The target is the MmcQ-like protein from Burkholderiaceae.

Target sequence: MVQKNDVVDDWRAFCLSMPAAIEDMPFGPEVLVYKVAGKVFALLAWQDEPPRMNLKCEPNLALSLRQEYPSVTGGYHMNKKHWNTVQLDGVIDEETIQDWVRASYDLVYLSLPKKIQQQMLSMTYEV

Starting nanobody, numbered sequentially along the chain: DVQLVESGGGLVQPGGSLRLSCAASESIFSYHMMAWYRQGPGEQRELVAVIFYSGPTIYADSVKGRFTISRDNAKNMVYLLMSNLRPEDTAVYYCNRVNAGPWGQGTQVTVSS

A model of the two together, with the target as the first chain:
């Protein structure tokens, strides 16, 4: 079985694989925060047991996921209408959680001002 | 090794339709945003359409309502369905990851009466 640090490192790498994602520690080292153009799309509490992630989610879907998955609750220290907390306890398969990270990223990106969205898309040609 | 292969271009009359295909390696296709670009004669390459891994799309204003981008994540394919083609759509079309190179050879679309 993989070590806890390997699991955390895998999730860090996945979040950083999102276009133009950065990792930040605005609340200290216990929580890793992932941003696109200054907006948070994921938080990873890597020292918790189990580790957990906060992800942005469409409100109706967020309620449905909480009903379907015991490991999903209202966003811890976040707006519970728009954010879920997901326990990384192995009960929910990795690919499903990856899809939720992708959906969170999409919501955040598409909420950016159109000018910023276009600037990010045009950066393909610059070093 | 990077594999980006565009296909489906051709000569078509104004008002016609074409479907472009892009085959990408799994490492490229797992990238979150895939896009179609085009470059007309003497012009800079411009963004045509973007598709996010989870399905949302963004279109250039010049193609809205006429072009549809789609993706098949199981087959590592991206498509561009072009309808009601106009002479100004004449260009080499490229698919790629957003914010990444290198570029493939592209596929030529020529719209001429």
């Amino acid at each position: 079985m993989v070590q806890k640090n390997d699991v955390v490192d895998d999730w860090r790498a996945f979040c950083l694989s999102m276009p133009a994602a950065i990792e930040d520690m605005p609340f200290g080292p216990e929580v890793l925060v992932y941003k696109v153009a200054g907006k948070v799309f994921a938080l990873l509490a890597w020292q918790d047991e189990p580790p957990r992630m906060n992800l942005k989610c469409e409100p109706n879907l967020a309620l449905s996921l909480r009903q379907e998955y015991p490991s999903v609750t209202g966003g811890y220290h976040m707006n519970k209408k728009h954010w879920n907390t997901v326990q990384l306890d192995g009960v929910i398969d990795e690919e499903t959680i990856q899809d939720w990270v992708r959906a969170s990223y999409d919501l955040v990106y598409l909420s950016l001002p159109k000018k910023i969205q276009q600037q990010m898309l045009s950066m393909t040609y610059e070093v | 090794d990077v594999q980006l292969v565009e296909s489906g271009g051709g000569l078509v009359q104004p008002g016609g339709s074409l479907r472009l295909s892009c085959a990408a390696s799994e490492s490229i296709f797992s990238y979150h945003m895939m896009a179609w670009y085009r470059q007309g004669p003497g012009e800079q390459r411009e963004l045509v359409a973007v598709i996010f891994y989870s399905g949302p799309t963004i279109y250039a204003d010049s193609v809205k309502g006429r072009f549809t981008i789609s993706r098949d994540n199981a087959k590592n394919m991206v498509y561009l369905l072009m309808s009601n083609l106009r002479p100004e759509d004449t260009a080499v079309y490229y698919c790629n990851r957003v914010n990444a190179g290198p570029w493939g050879q592209g596929t030529q679309v020529t719209v001429s009466s």

The structures are predictions, and every verdict on binding is computed from their interfaces rather than measured.

The first design mutates the binder's tyrosine 53 to serine, serine 54 to glycine and isoleucine 58 to glycine. Predicted affinity decreases from that of the starting nanobody, which remains the running best. These CDR2 residues originally pack against the target's Arg102, hydrogen-bond to its Asp106 and rest on its Leu110, respectively. The smaller replacements probably strip away support, and no reliable complex emerges.

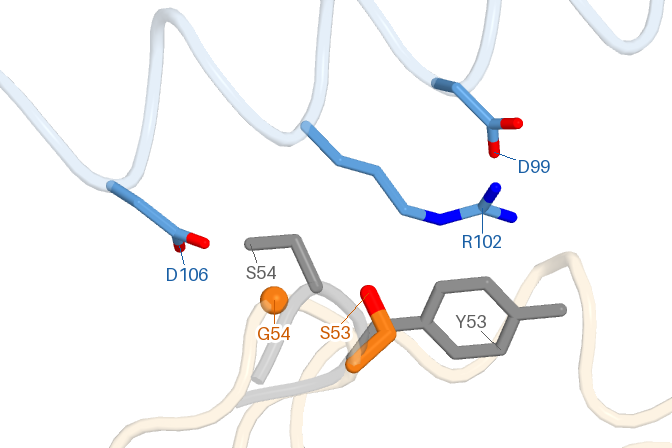
Tyrosine 53 to serine and serine 54 to glycine near target Asp99, Arg102 and Asp106, with old side chains gray, new ones orange and target residues blue. Each close-up shows one of several predicted models, with close polar atoms joined by dashes; some don't hold up in repeat predictions, and the text doesn't count them.

Mutating tyrosine 53 to aspartate and, in CDR3, asparagine 99 to glycine is disfavored by the calculation. Aspartate could pair with the target's Arg102, but lacks the broad ring that lies against it. The binder's Asn99 only grazes target Thr124 to begin with, and the variant's placement is uncertain.

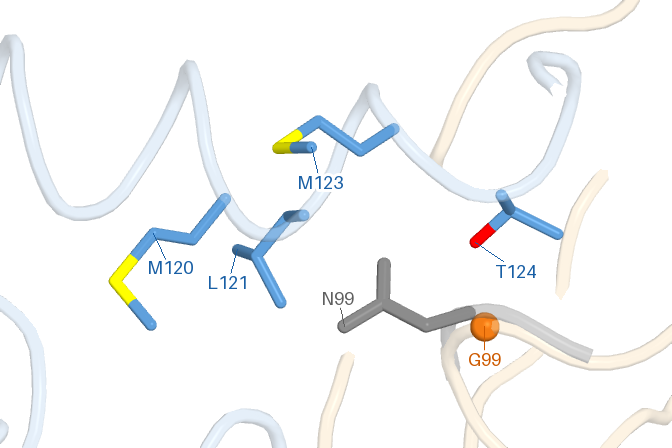
Asparagine 99 to glycine, overlaid on the earlier pose, near target Met120, Leu121 and Thr124.

With histidine 32 to phenylalanine, proline 56 to phenylalanine and asparagine 99 to tyrosine, predicted affinity decreases. The binder's His32, in CDR1, packs against target Pro19, Arg102 and Tyr105 and hydrogen-bonds to Asp106. A phenylalanine side chain cannot make that bond, a plausible cost, although without a dependable pose the other two rings cannot be excused.

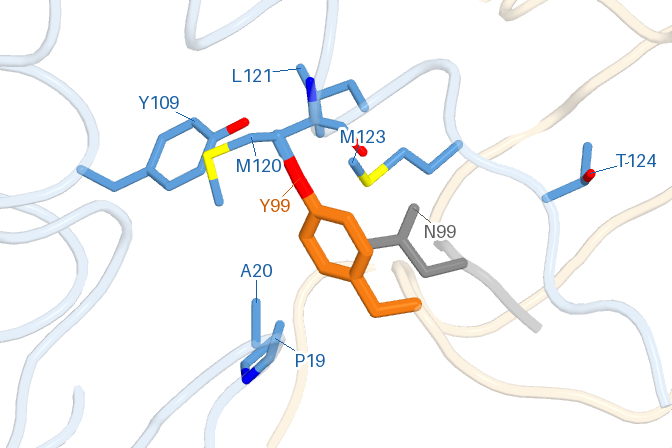
Asparagine 99 to tyrosine near target Pro19, Met120 and Thr124.

The calculation disfavors a design combining histidine 32 to phenylalanine, phenylalanine 52 to isoleucine and valine 98 to tyrosine. Besides removing the polar group at binder position 32, it replaces the CDR2 ring that spans target Asp106, Tyr109 and Leu110. Branched isoleucine may cover that surface poorly, but the new contacts are unresolved.

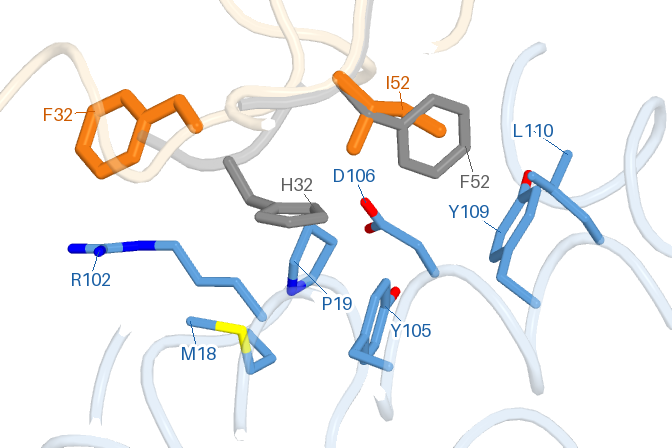
Histidine 32 to phenylalanine and phenylalanine 52 to isoleucine, overlaid on the earlier pose, near target Arg102, Asp106 and Tyr109.

Next come phenylalanine 52 to alanine, serine 54 to aspartate and isoleucine 58 to asparagine. Predicted affinity decreases, and no trustworthy arrangement is found. Two hydrophobic partners of target Leu110 are gone, while a carboxylate replaces the binder's hydrogen-bond partner for target Asp106, inviting charge repulsion.

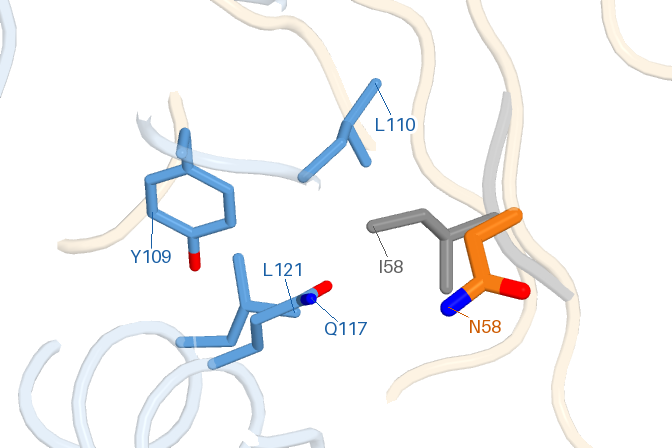
Isoleucine 58 to asparagine, overlaid on the earlier pose, near target Tyr109, Leu110 and Leu121.

Phenylalanine 52 to tryptophan, paired with proline 56 to leucine, is disfavored by the calculation. Both original residues lean on the target's Leu110. The replacements stay hydrophobic but are larger, so crowding or a loosened CDR2 turn could be responsible; the model is too uncertain to say.

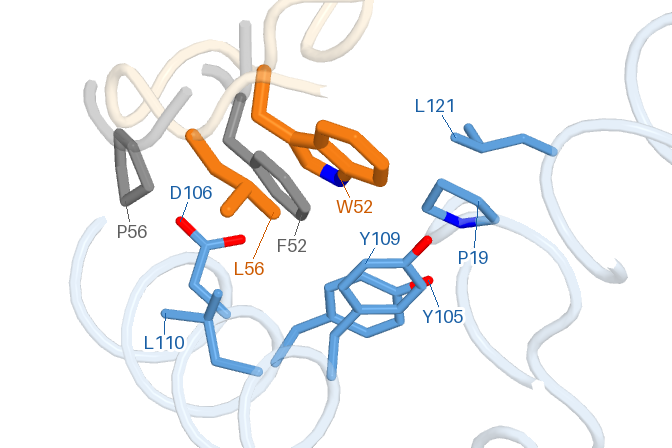
Phenylalanine 52 to tryptophan and proline 56 to leucine near target Asp106, Tyr109 and Leu110.

When tyrosine 53 goes to arginine and isoleucine 58 to proline, predicted affinity decreases. The binder's ring beside target Arg102 gives way to a like charge, and proline may distort the strand that contacts target Leu110. Either could explain why the binder finds no settled position.

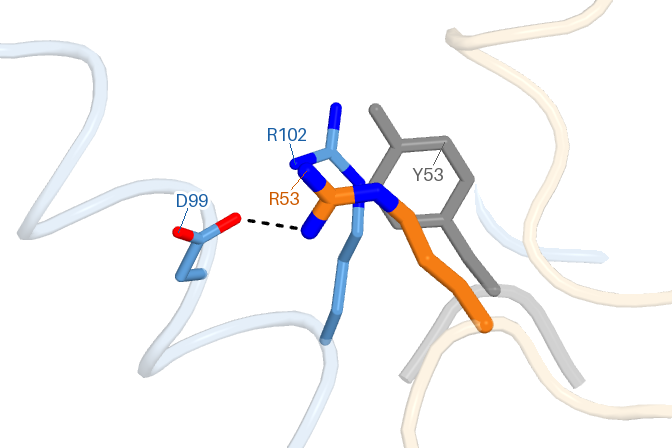
Tyrosine 53 to arginine near target Asp99 and Arg102.

A design with phenylalanine 52 to tryptophan, proline 56 to tyrosine and alanine 100 to glycine is disfavored by the calculation. The binder's Ala100 merely brushes target Thr124, so suspicion falls more on the two bulky rings introduced where the binder meets target Leu110. No reliable structure confirms this.

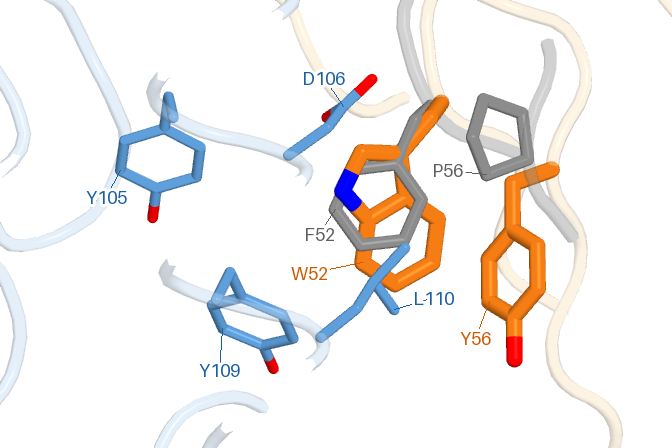
Phenylalanine 52 to tryptophan and proline 56 to tyrosine near target Asp106, Tyr109 and Leu110.

Phenylalanine 52 to valine, serine 54 to alanine and alanine 100 to glycine together decrease predicted affinity. Valine offers less surface to target Tyr109 and Leu110, and alanine has no hydroxyl for target Asp106. These are likely costs, though the binding geometry remains undetermined.

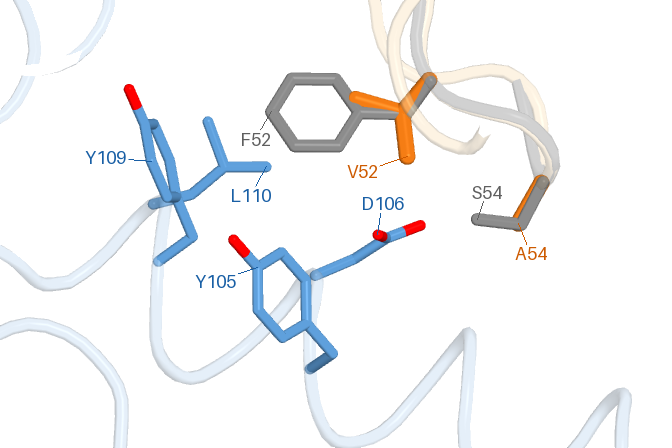
Phenylalanine 52 to valine and serine 54 to alanine, overlaid on the earlier pose, near target Asp106, Tyr109 and Leu110.

For phenylalanine 52 to tyrosine with valine 98 to methionine, predicted affinity decreases. Tyrosine adds just a hydroxyl to a packed ring, and methionine lengthens a residue that lightly touches target Leu121 and Thr124. The old contacts offer no clear explanation, and new ones cannot be assigned.

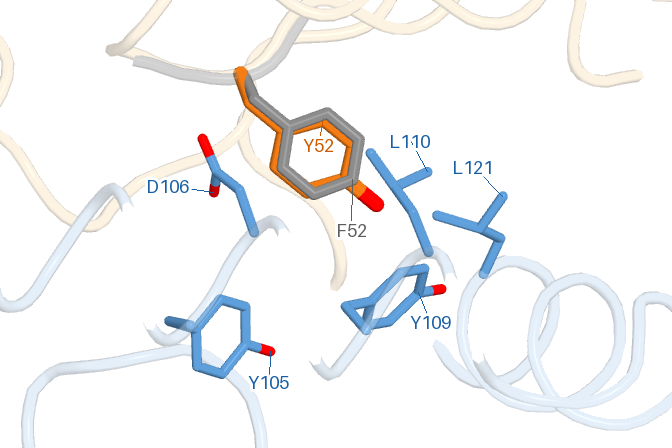
Phenylalanine 52 to tyrosine, overlaid on the earlier pose, near target Asp106, Tyr109 and Leu110.

The combination of tyrosine 31 to glutamate, methionine 33 to leucine and valine 98 to alanine is disfavored by the calculation. The binder's Tyr31 has no lasting target contact and its Val98 only marginal ones, whereas its Met33 packs against target Pro19, Tyr105 and Tyr109. With no credible pose, the loss cannot be traced to any one mutation.

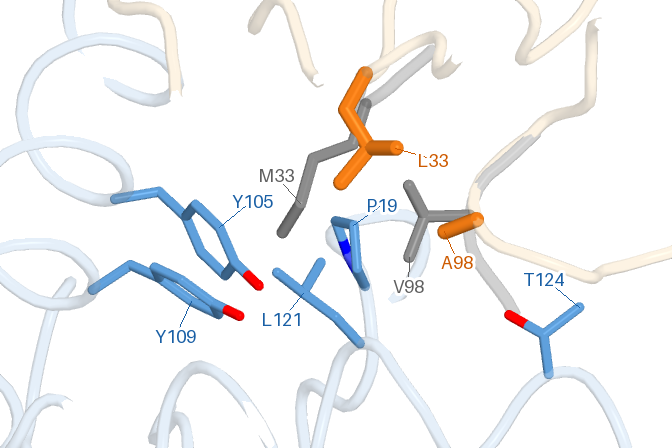
Methionine 33 to leucine and valine 98 to alanine, overlaid on the earlier pose, near target Pro19, Tyr109 and Leu121.

With tyrosine 31 to serine, histidine 32 to asparagine and serine 54 to threonine, predicted affinity increases greatly. This design becomes the running best, and all three mutations carry forward. The binder shifts, and its Ser31 just reaches target Pro19. Its Asn32 keeps the histidine's contacts, including the bond to target Asp106, and adds packing on Met18 and a hydrogen bond to the backbone of Arg102.

The binder's Thr54 retains the hydrogen bond to target Asp106, adds another through its own backbone, and packs against that residue and Ala103. The backbone of binder Tyr53 now bonds to the same aspartate. Surrounding this carboxylate with hydrogen-bond donors plausibly drives the gain, though no mutation is tested alone.

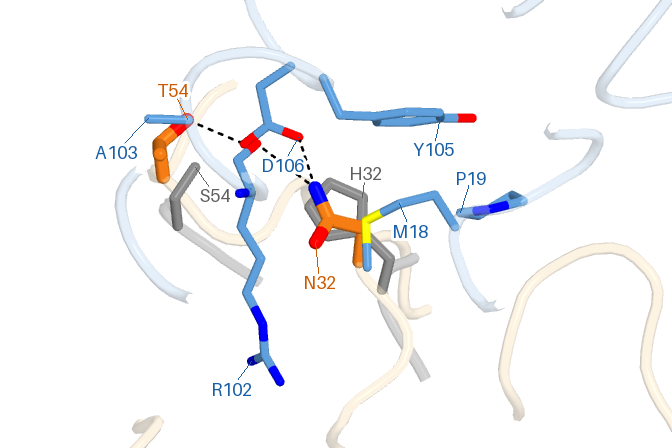
Histidine 32 to asparagine and serine 54 to threonine near target Arg102, Ala103 and Asp106.

On this new background, serine 30 to glutamate, asparagine 32 to aspartate and tyrosine 53 to leucine are strongly disfavored by the calculation. In the running best, Ser30 bonds through its backbone to target Arg102, and Tyr53 packs on target Asp99 and Arg102 while hydrogen-bonding to Asp99. Leucine lacks that hydroxyl, and aspartate puts a negative charge where the binder meets target Asp106. Both may contribute to the loss of a defined pose.

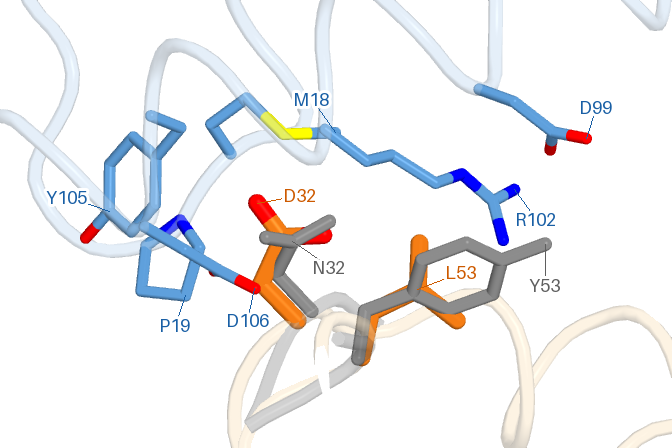
Asparagine 32 to aspartate and tyrosine 53 to leucine, overlaid on the earlier pose, near target Asp99, Arg102 and Asp106.

Tyrosine 53 to asparagine with asparagine 99 to aspartate sharply decreases predicted affinity. The binder's Asn99 has only glancing contact with target Met120, so the likelier cause is losing the ring that reaches target Asp99 and Arg102. The uncertain model leaves a role for the added charge open.

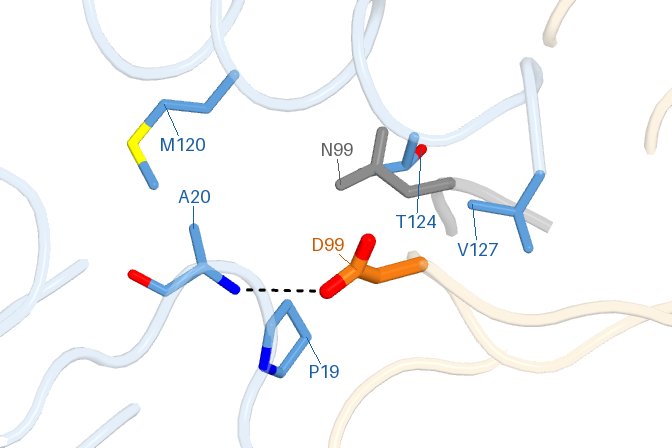
Asparagine 99 to aspartate near target Pro19, Met120 and Thr124.

The calculation strongly disfavors phenylalanine 52 to tyrosine, proline 56 to aspartate and asparagine 99 to leucine as a set. A hydroxyl and a charge arrive where nonpolar binder residues cover target Leu110. Burying such groups is generally costly, which may be why no convincing complex forms.

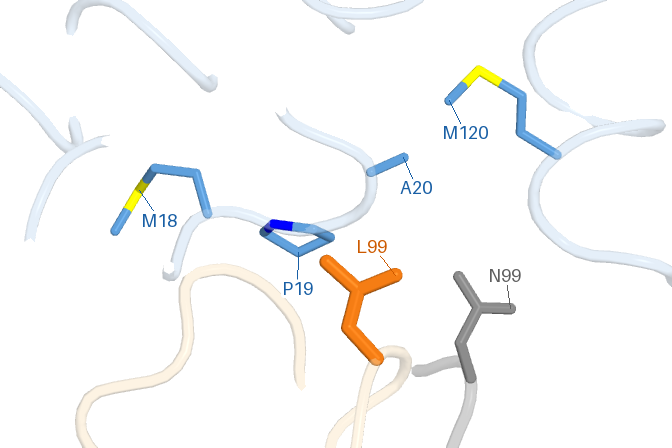
Asparagine 99 to leucine, overlaid on the earlier pose, near target Pro19, Ala20 and Met120.

After asparagine 32 to lysine and phenylalanine 52 to tryptophan, predicted affinity decreases steeply. Lysine might attract target Asp106, but it is long, would lie near target Arg102, and probably cannot reproduce the compact amide's two hydrogen bonds. Tryptophan again enlarges the ring against target Tyr109 and Leu110, and the pose is unreliable.

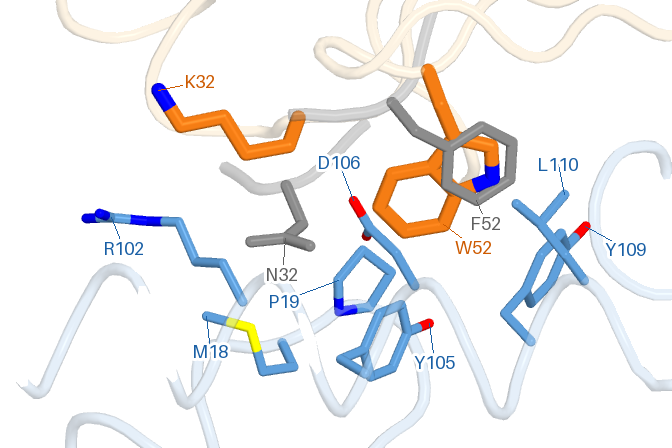
Asparagine 32 to lysine and phenylalanine 52 to tryptophan near target Arg102, Asp106 and Tyr109.

Serine 30 to tryptophan with methionine 33 to leucine is strongly favored by the calculation, and both mutations are kept. The binder's Trp30 only skims target Arg102, losing the serine's backbone bond, while its Leu33 retains target Tyr109 but releases Pro19 and Tyr105. The pose shifts, and binder Asn32 gives up target Met18 but gains another hydrogen bond to Arg102. The mutated residues' own contacts do not explain the gain, which may come from this repositioning. Leu33 also appears in an earlier disfavored design, so its value may depend on context.

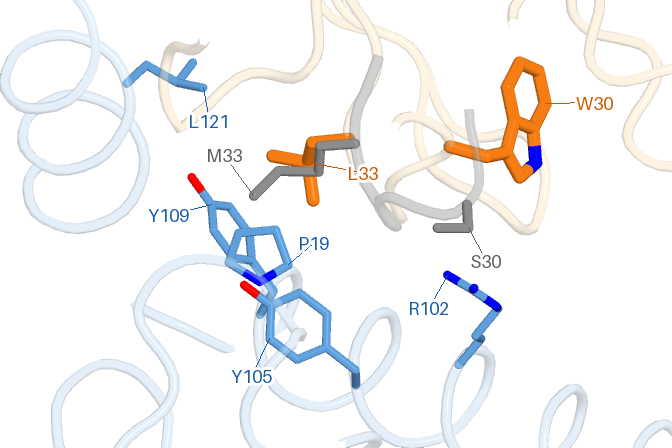
Serine 30 to tryptophan and methionine 33 to leucine near target Pro19, Arg102 and Tyr109.

This design is the best overall, with a confidently modelled interface and a predicted affinity far above that of the start. It carries Trp30, Ser31, Asn32, Leu33 and Thr54.

Final sequence: DVQLVESGGGLVQPGGSLRLSCAASESIFWSNLMAWYRQGPGEQRELVAVIFYTGPTIYADSVKGRFTISRDNAKNMVYLLMSNLRPEDTAVYYCNRVNAGPWGQGTQVTVSS

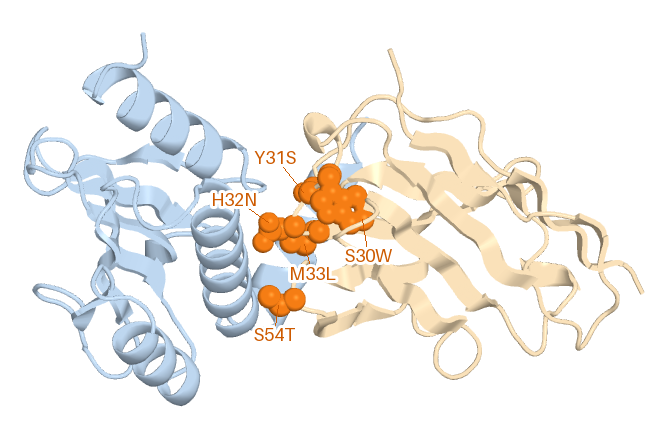
The final complex, with the target pale blue, the binder pale orange and side chains that differ from the start as orange spheres.

The predictions favor a binder that meets the target's helical Asp99, Arg102 and Asp106 with neutral hydrogen-bonding groups: a compact amide at position 32, tyrosine at 53 and a small hydroxyl side chain, preferably threonine, at 54. Beside them, they favor nonpolar packing, with binder Leu33 on target Tyr109, Phe52 across Tyr109 and Leu110, and Pro56 on Leu110. Binder Leu47, Val50, Ile58 and Val98 cover target Leu121, binder Tyr37 meets target Tyr125, and binder Val98 and Asn99 contact target Thr124.

The calculation disfavors every design that replaces the binder's Phe52, Tyr53, Pro56 or Ile58, puts a charge at 32 or 54, or removes their polar side-chain groups. These are the changes to avoid, with the caution that each is tested only alongside other mutations.